# Nanobody contacts on the helical face of an OsmC family protein

A hydrophobic isoleucine projects from a helix of the target, an OsmC family protein from the Bacteroidota/Chlorobiota group, and the starting nanobody gathers several side chains around it.

Target sequence: MAIWYQAIVSGCFMTTFTTIAEYSRLKYEELSVPATGTMSNESDKFAMTEIILRPKLVIMDENQNDKALRILEKAEEACLITRSIKTEVKLEPEVLVAVGG

Starting nanobody: QVQLQESGGGLVQSGGSLRLSCAASRNLYHLLVLGWYRQAPGNQRELVASIWYYGDTNYVDSVKGRFTISRDIAENTVYLQMNSLNPEDTAVYYCKGIWFEDYDVDSYWGKGTQVTVSS

Predicted complex (target, then binder):
């Protein structure tokens, strides 16, 4: 159940990021989006209260770092606009630059 | 820069229908996604329905089967058809869209339109 929510949010995020990165001409080598979900057992009910997305993005050009961070933020925003979930989603991104070539 | 303007709100009796329009100053070809939100007094603004550029739609459970989001690319307008309205649907309705720019994306909010459903 928690894994399903995380997979759905991570999948939307990955697809949306790829779409925006292509339009924005962001060059990247890889993206992974591990997600952590938090459950609450209030009133004897389990509910997903929070999902933290921790994308790790490896870009090719350090000059695109700010663009990369903006795209990660916009990918999250777009995914939240398309999903009817009450769970709070947080983004903790890490942008790295590929070493040498 | 995109400007969004909602219209079609008003006063309606329970069980009635309204169609909201979100008119955009930029064509919808560059739209990534648009959502309708609503905010009732004392509550946070909440998502109601959304539509992606490729046509997929999503709805919150409370409006499924009653509301339909659609778009008309030629009119640069996204619609929210609201049927079987009840007093709990009373709120200010806003549209929010995300558009592709030359090398970025940006989000824009409309100014809102009041929907009031009387019992």
């Amino acid at each position: 159940m928690a894994i399903w929510y995380q997979a759905i949010v991570s999948g939307c995020f990955m697809t949306t990021f790829t779409t925006i990165a292509e339009y924005s001409r962001l060059k990247y080598e890889e993206l992974s989006v591990p997600a952590t979900g938090t459950m609450s057992n209030e009133s004897d009910k389990f509910a997903m209260t929070e999902i933290i997305l921790r994308p790790k993005l490896v870009i090719m050009d350090e000059n695109q770092n700010d663009k990369a961070l903006r795209i990660l933020e916009k990918a999250e925003e777009a995914c939240l606009i398309t999903r009817s979930i009450k769970t709070e989603v947080k983004l903790e991104p890490e942008v790295l630059v590929a070493v040498g070539g | 820069q995109v400007q969004l303007q909602e219209s079609g709100g008003g006063l309606v009796q329970s069980g009635g229908s309204l169609r909201l329009s979100c008119a955009a100053s930029r064509n919808l070809y560059h739209l990534l996604v648009l959502g309708w939100y609503r905010q009732a007094p004392g509550n946070q603004r909440e998502l109601v329905a959304s539509i992606w550029y490729y046509g997929d739609t999503n709805y919150v459970d409370s409006v499924k089967g009653r509301f339909t989001i659609s778009r008309d690319i030629a009119e640069n307008t996204v619609y929210l058809q609201m049927n079987s309205l009840n007093p709990e649907d009373t709120a200010v309705y806003y549209c929010k869209g995300i558009w592709f720019e030359d090398y970025d994306v940006d989000s824009y909010w409309g100014k809102g339109t009041q929907v009031t459903v009387s019992s």

Structures and outcomes alike are computed, so every verdict on binding rests on a predicted interface rather than a measurement. Numbering runs sequentially along each chain, without an antibody scheme.

That isoleucine, target Ile81, meets binder Val33, Tyr37, Leu47 and Lys96. The nanobody's CDR2 loop lies against target Thr82 and Ser84, while CDR3 spans target Ile20, Tyr23, Arg70, Lys74 and Glu77. Each candidate carries edits to the binder and is compared with the parent, the best design up to that point.

## 1. K96Y

Predicted affinity for the target falls after K96Y. In the parent, CDR3 Lys96 forms a salt bridge with target Glu77 and rests against Ile81. Tyrosine gives up the charge, and the candidate has no reliable pose to show what the ring offers in exchange. The parent stays.

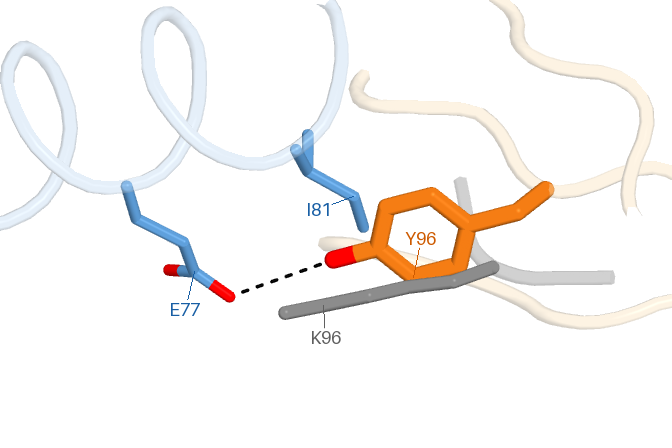
K96Y beside target Glu77 and Ile81, with the old side chain gray, the new one orange and target residues blue. Only one of the repeated predictions is pictured each time, with dashes for its possible hydrogen bonds; a bond that most other predictions lack is treated as absent in the text.

## 2. W52F and Y103A

W52F with Y103A is expected to weaken the complex. CDR2 Trp52 covers target Thr16, Ala78 and Thr82 and hydrogen-bonds to Thr82, while CDR3 Tyr103 only grazes target Ser24 and Lys67. Phenylalanine keeps an aromatic ring without a hydrogen-bond donor, but no dependable pose emerges and either edit could be responsible. Neither is kept.

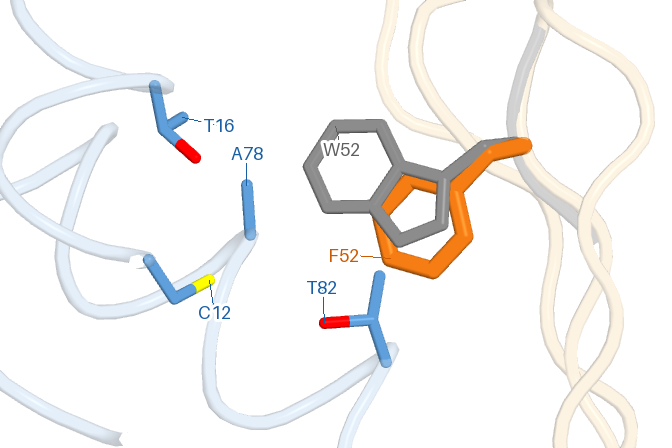
W52F overlaid on the parent's pose, near target Thr16, Ala78 and Thr82.

## 3. Y53N and N58Q

The modelled interface with Y53N and N58Q is likely worse than the parent's. In CDR2, Tyr53 brushes target Thr19, and Asn58 hydrogen-bonds to the backbone of target Thr82. Glutamine's extra carbon may misplace the amide, although the uncertain pose leaves this unconfirmed. Both edits are dropped.

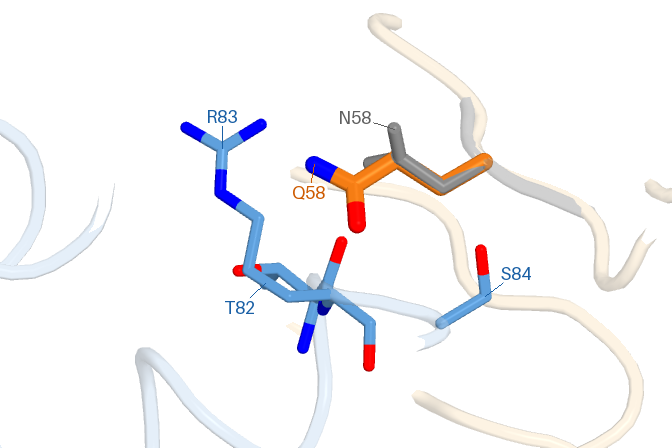
N58Q overlaid on the parent's pose, beside target Thr82, Arg83 and Ser84.

## 4. W52N

Computed affinity improves after W52N. The small Asn52 keeps only a marginal contact with target Thr82, giving up the tryptophan's packing and hydrogen bond. Its neighbours gain, however: binder Leu32 reaches target Ala78, Leu47 reaches target Ser84, and Ser50 bonds to the target's Thr82 backbone. Removing the bulky ring plausibly lets the surrounding surface settle closer. This candidate becomes the parent.

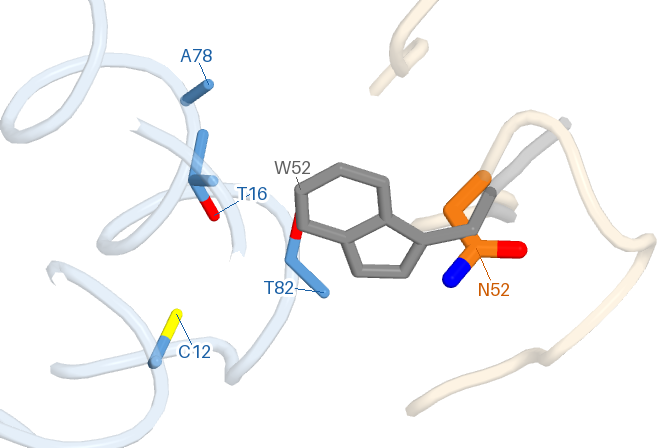
W52N near target Thr16, Ala78 and Thr82.

## 5. L32W and D102W

L32W with D102W is expected to weaken the complex greatly. CDR1 Leu32 fits against target Ile20 and Ala78, whereas CDR3 Asp102 hardly reaches target Tyr23. A tryptophan may be too large for the space between the two helices, but no clear pose separates the two edits. The parent is retained.

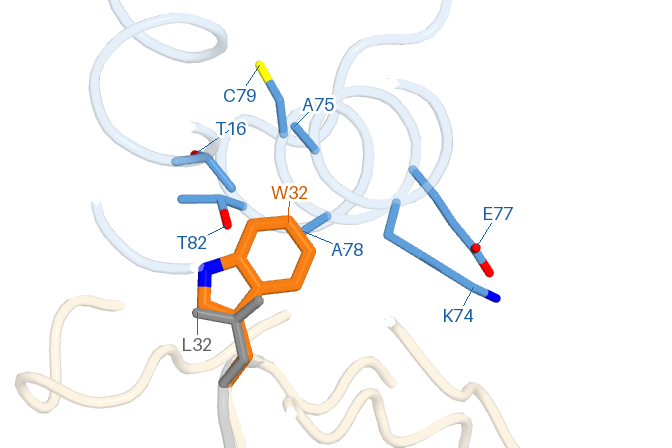
L32W overlaid on the parent's pose, among target Thr16, Lys74, Ala78 and Thr82.

## 6. L32K and S107A

With L32K and S107A, the predicted interface is likely far worse than the parent's. Lysine brings a charge to the nonpolar patch at target Ile20 and Ala78, and alanine removes the hydroxyl through which CDR3 Ser107 bonds to target Lys74 and Glu77. Either could explain the failure to dock convincingly, and both are discarded.

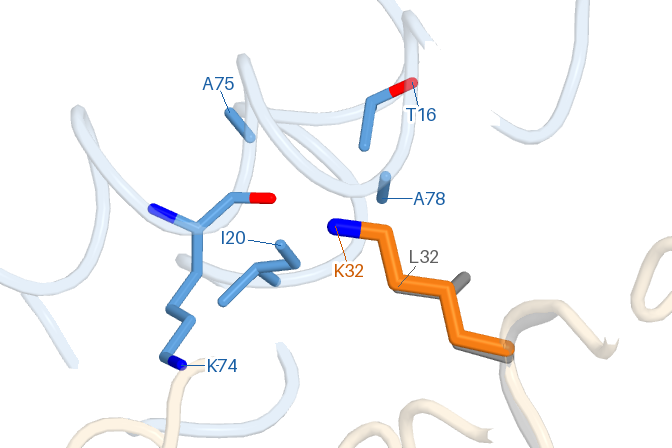
L32K overlaid on the parent's pose, near target Ile20, Lys74 and Ala78.

## 7. N58A and D106S

Predicted affinity drops sharply after N58A and D106S. In this parent, Asn58 lies against target Arg83 and Ser84 and hydrogen-bonds to the latter, while CDR3 Asp106 pairs with target Lys74. Removing both the amide and the charge probably costs two polar anchors, and the pose becomes unreliable. The parent stands.

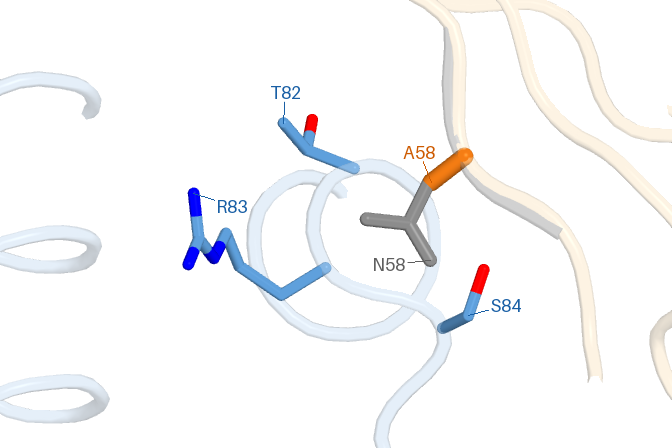
N58A overlaid on the parent's pose, beside target Thr82, Arg83 and Ser84.

## 8. G35P

G35P is expected to leave the complex much weaker. Gly35, at the end of CDR1, scarcely contacts target Ile81, so lost contacts do not explain the result. Proline restricts the backbone and may distort the strand supporting the binding face. The edit yields no settled pose and is rejected.

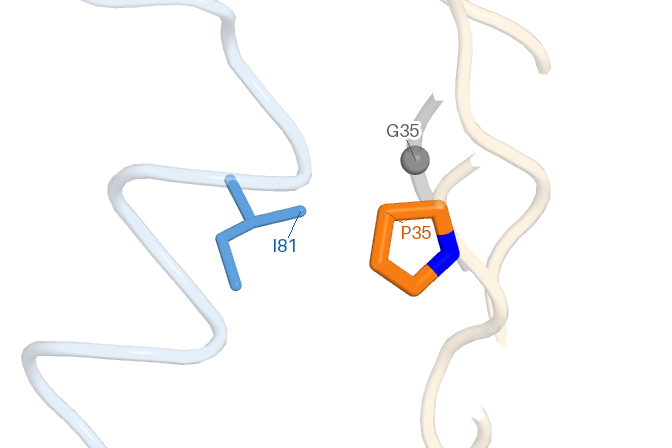
G35P next to target Ile81.

## 9. L34I and D104Q

The computed interface with L34I and D104Q is likely much poorer than the parent's. CDR1 Leu34 only skims target Ile81, whereas CDR3 Asp104 forms a salt bridge with target Arg70. Neutral glutamine cannot keep that pairing, and branched isoleucine may disturb the nanobody's own packing. No trustworthy pose distinguishes these possibilities, and neither edit survives.

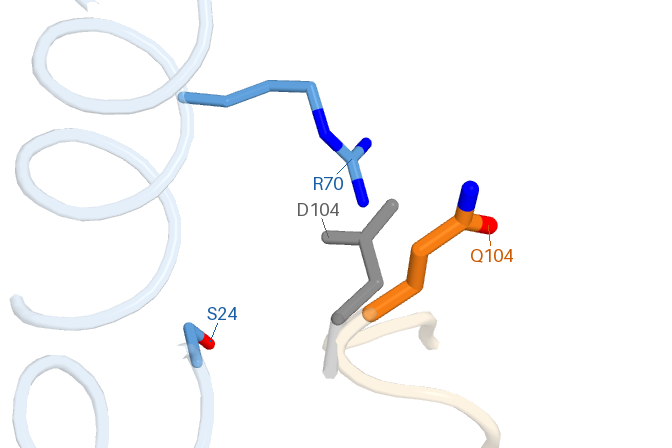
D104Q overlaid on the parent's pose, near target Ser24 and Arg70.

## 10. Y59L and V105L

Predicted affinity is about unchanged after Y59L and V105L. CDR2 position 59 loses a faint contact with target Ser84. CDR3 Val105 touches target Ile20 and Lys74 and makes a backbone hydrogen bond to Arg70, whereas Leu105 lies against target Lys74, Glu77 and Ala78 in a shifted pose.

Binder Leu32 trades target Ala78 for Thr19, and binder Asp104 gains a salt bridge to target Lys74, but binder Val33 loses target Ala78 and Ile81. Gains and losses appear to cancel, and the parent remains.

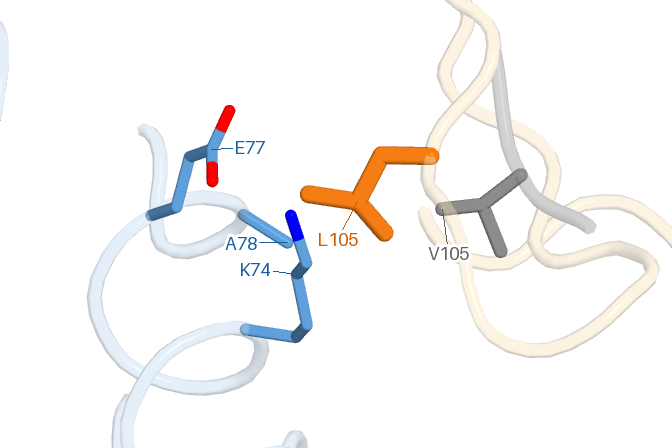
V105L with the parent overlaid on the new pose, beside target Lys74, Glu77 and Ala78.

## 11. F100Y and D104W

F100Y with D104W is expected to weaken the complex. CDR3 Phe100 sits against target Ile20 and Tyr23, where tyrosine would add a hydroxyl to a largely nonpolar contact. Tryptophan at 104 forfeits the salt bridge to target Arg70. The pose is uncertain, the cost cannot be apportioned, and the pair is set aside.

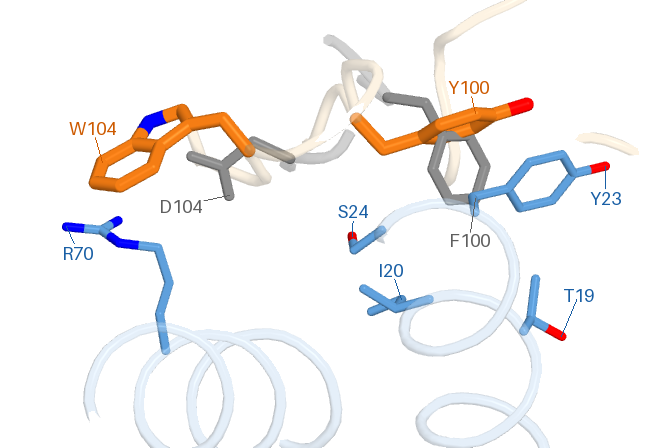
F100Y and D104W near target Ile20, Tyr23 and Arg70.

## 12. Y29S and I98L

The modelled interface with Y29S and I98L is likely better than the parent's. CDR1 position 29 has no lasting target contact in either form. CDR3 Leu98 keeps the isoleucine's packing on target Glu77 and Ala78 but leaves Ile81, and binder Ser107 loses its bond to target Lys74. These contacts do not explain the gain. Both edits pass into the new parent.

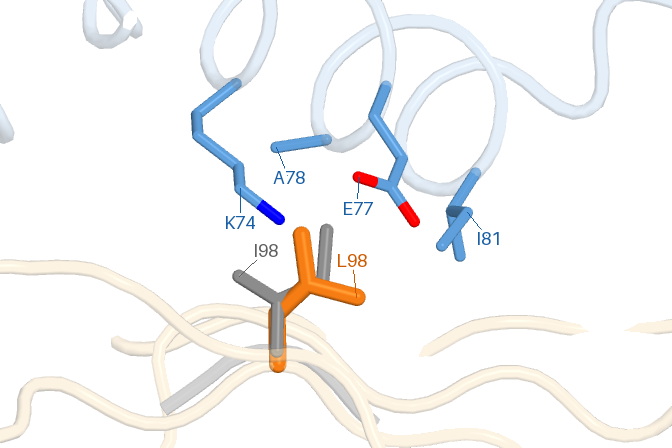
I98L among target Lys74, Glu77, Ala78 and Ile81.

## 13. L98Y and D104E

Computed affinity falls steeply after L98Y and D104E. Leu98 lies against the helix at target Glu77 and Ala78, where a tyrosine ring may not fit. Glutamate at 104 preserves the charge facing target Arg70 but extends its reach. With no convincing pose, neither edit can be singled out, and neither is retained.

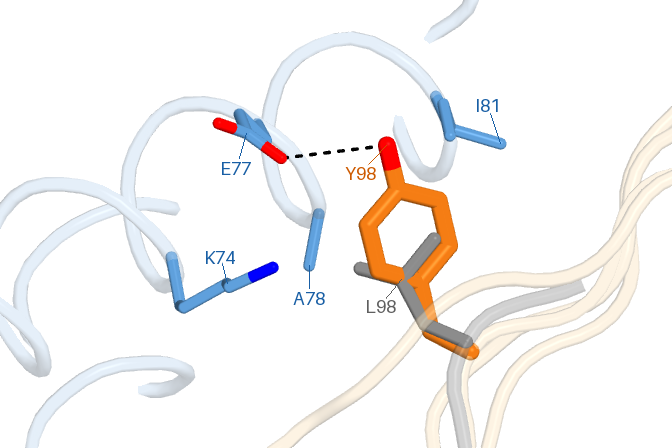
L98Y among target Lys74, Glu77, Ala78 and Ile81.

## 14. K96Y and W99F

K96Y with W99F is expected to strengthen the complex greatly. Tyr96 replaces the salt bridge to target Glu77 with a hydrogen bond and packs against both Glu77 and Ile81. CDR3 position 99 makes no consistent target contact before or after. Elsewhere, binder Leu32 gains target Thr16, Tyr53 gains target Thr19, and Tyr54 bonds to the target's Thr15 backbone, while Ser107 releases target Glu77.

K96Y alone lowered predicted affinity in the starting design, so its value apparently depends on W99F, the intervening edits, or both. This candidate becomes the parent.

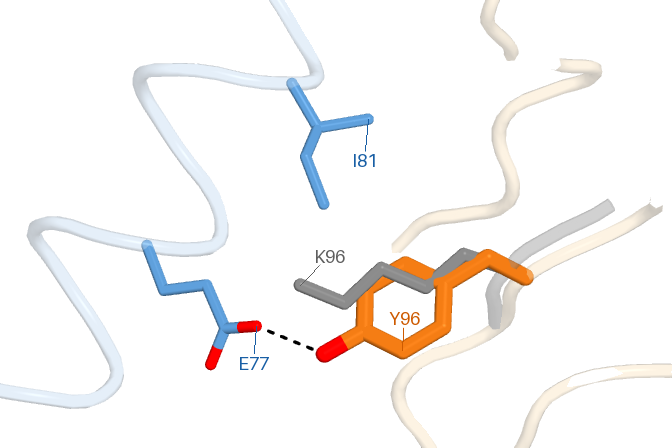
K96Y beside target Glu77 and Ile81.

## 15. V33L and Y53I

With V33L and Y53I, the predicted interface is likely far worse than the parent's. CDR1 Val33 nestles against target Ala78 and Ile81, and Tyr53 now rests on target Thr19. Leucine may crowd the first contact and isoleucine may fall short of the second, although no reliable pose tests either idea. The parent is kept.

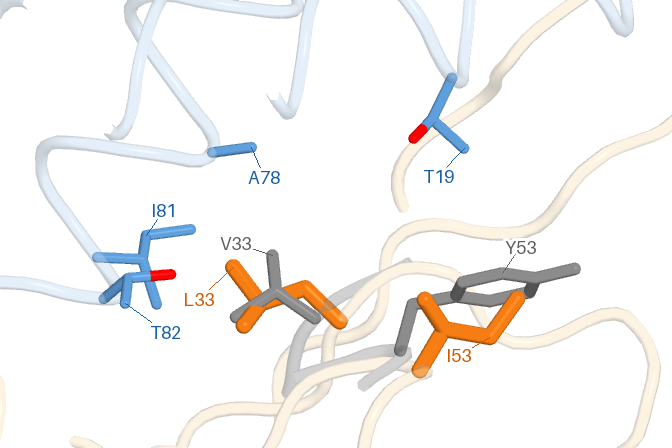
V33L and Y53I near target Thr19, Ala78 and Ile81.

## 16. S50I and E101P

Predicted affinity is greatly reduced after S50I and E101P. CDR2 Ser50 hydrogen-bonds to the backbone of target Ile81 and Thr82, and isoleucine replaces its hydroxyl with nonpolar bulk. CDR3 Glu101 merely brushes target Tyr23, though proline could reshape the loop. The candidate finds no dependable pose and is discarded.

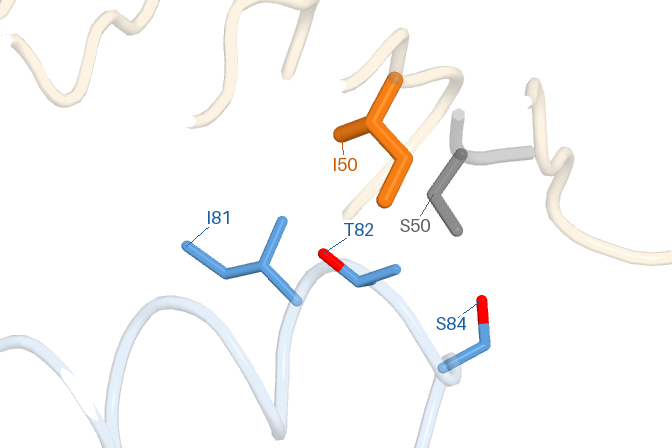
S50I beside target Ile81, Thr82 and Ser84.

## 17. S50R

S50R is expected to weaken the complex severely. Arginine can donate hydrogen bonds, but it is probably too long for the place where Ser50 meets the target's Ile81 and Thr82 backbone. This single edit leaves no credible pose, suggesting, in line with the isoleucine candidate, that the position needs a small residue. Ser50 stays.

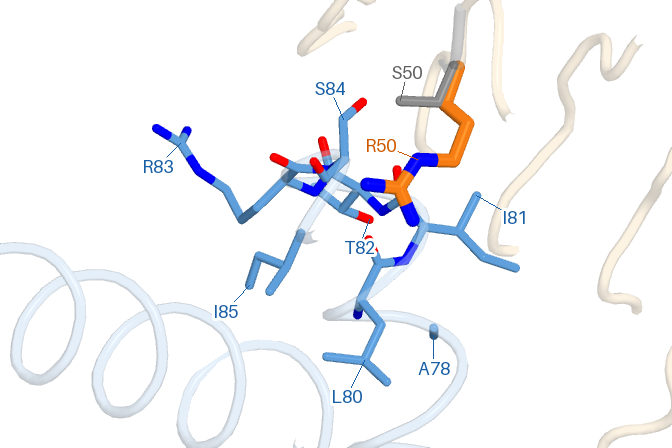
S50R overlaid on the parent's pose, near target Ala78, Ile81, Thr82 and Ser84.

## 18. Y96K and V105A

The modelled interface with Y96K and V105A is likely much worse than the parent's. Lys96 restores the salt bridge to target Glu77 but lacks the ring's packing on Glu77 and Ile81. Ala105 keeps a backbone bond to target Lys74 while losing the valine's packing on Ile20 and Lys74.

Binder Tyr103 gains target Lys67 and Ile71, but the hydrogen bonds from binder Tyr54, Asp102 and Tyr103 to target Thr15, Tyr23 and Ser24, respectively, disappear. The salt bridge seems insufficient to offset these losses, and neither edit is kept.

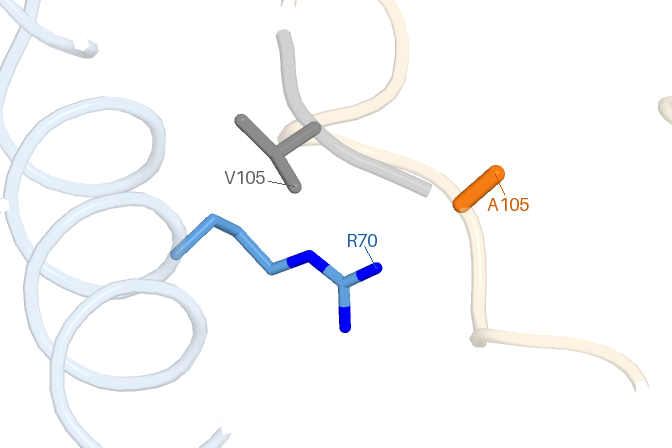
V105A with the parent overlaid on the new pose, near target Arg70.

## 19. Y96W

Computed affinity declines sharply after Y96W. Tyr96 combines a hydrogen bond to target Glu77 with packing on Glu77 and Ile81. Tryptophan is wider and holds its donor elsewhere, so it probably cannot do both, and no reliable pose is found. The parent stays.

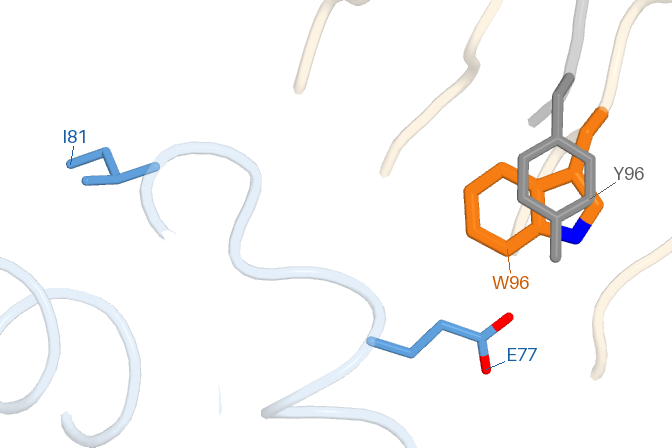
Y96W beside target Glu77 and Ile81.

## The best design and what the target favors

Candidate 14 is the best overall, carrying Y29S, W52N, K96Y, I98L and W99F. Its interface is confidently modelled, and it is predicted to bind far better than the starting nanobody.

Final sequence: QVQLQESGGGLVQSGGSLRLSCAASRNLSHLLVLGWYRQAPGNQRELVASINYYGDTNYVDSVKGRFTISRDIAENTVYLQMNSLNPEDTAVYYCYGLFFEDYDVDSYWGKGTQVTVSS

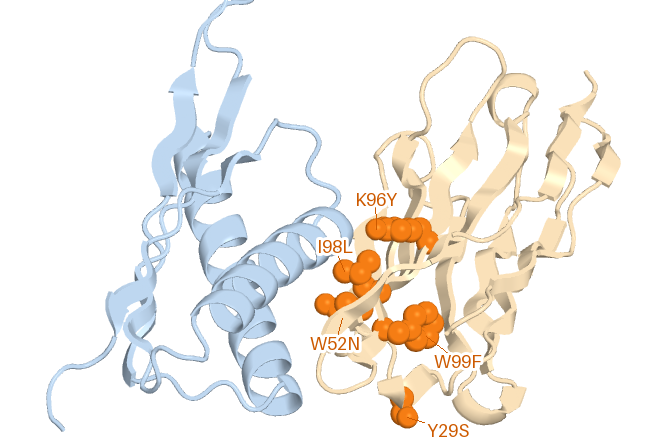
The final complex, with the target pale blue, the binder pale orange and side chains that differ from the start as orange spheres.

The predictions favor modestly sized aliphatic residues over target Ile20, Ala78 and Ile81, supplied by binder Leu32, Val33, Leu47, Leu98 and Val105. Beside target Ile81 and Glu77, they favor tyrosine at binder position 96, which both packs and hydrogen-bonds, though only in the company of the other retained edits.

Along target Ile81 to Ser84, small polar side chains are preferred: binder Ser50, Asn52 and Asn58. Aromatic binder residues Tyr53, Tyr54 and Phe100 cover target Thr15, Thr19 and Tyr23, while the backbones of binder Asp102 and Tyr103 bond to target Tyr23 and Ser24.

The clearest binder changes to avoid are proline at 35, arginine at 50 and tryptophan at 96, each tested alone. Paired edits also caution, less directly, against bulk or charge at 32, larger residues at 33 and 98, alanine at 105, and replacing Asn58 or Asp104.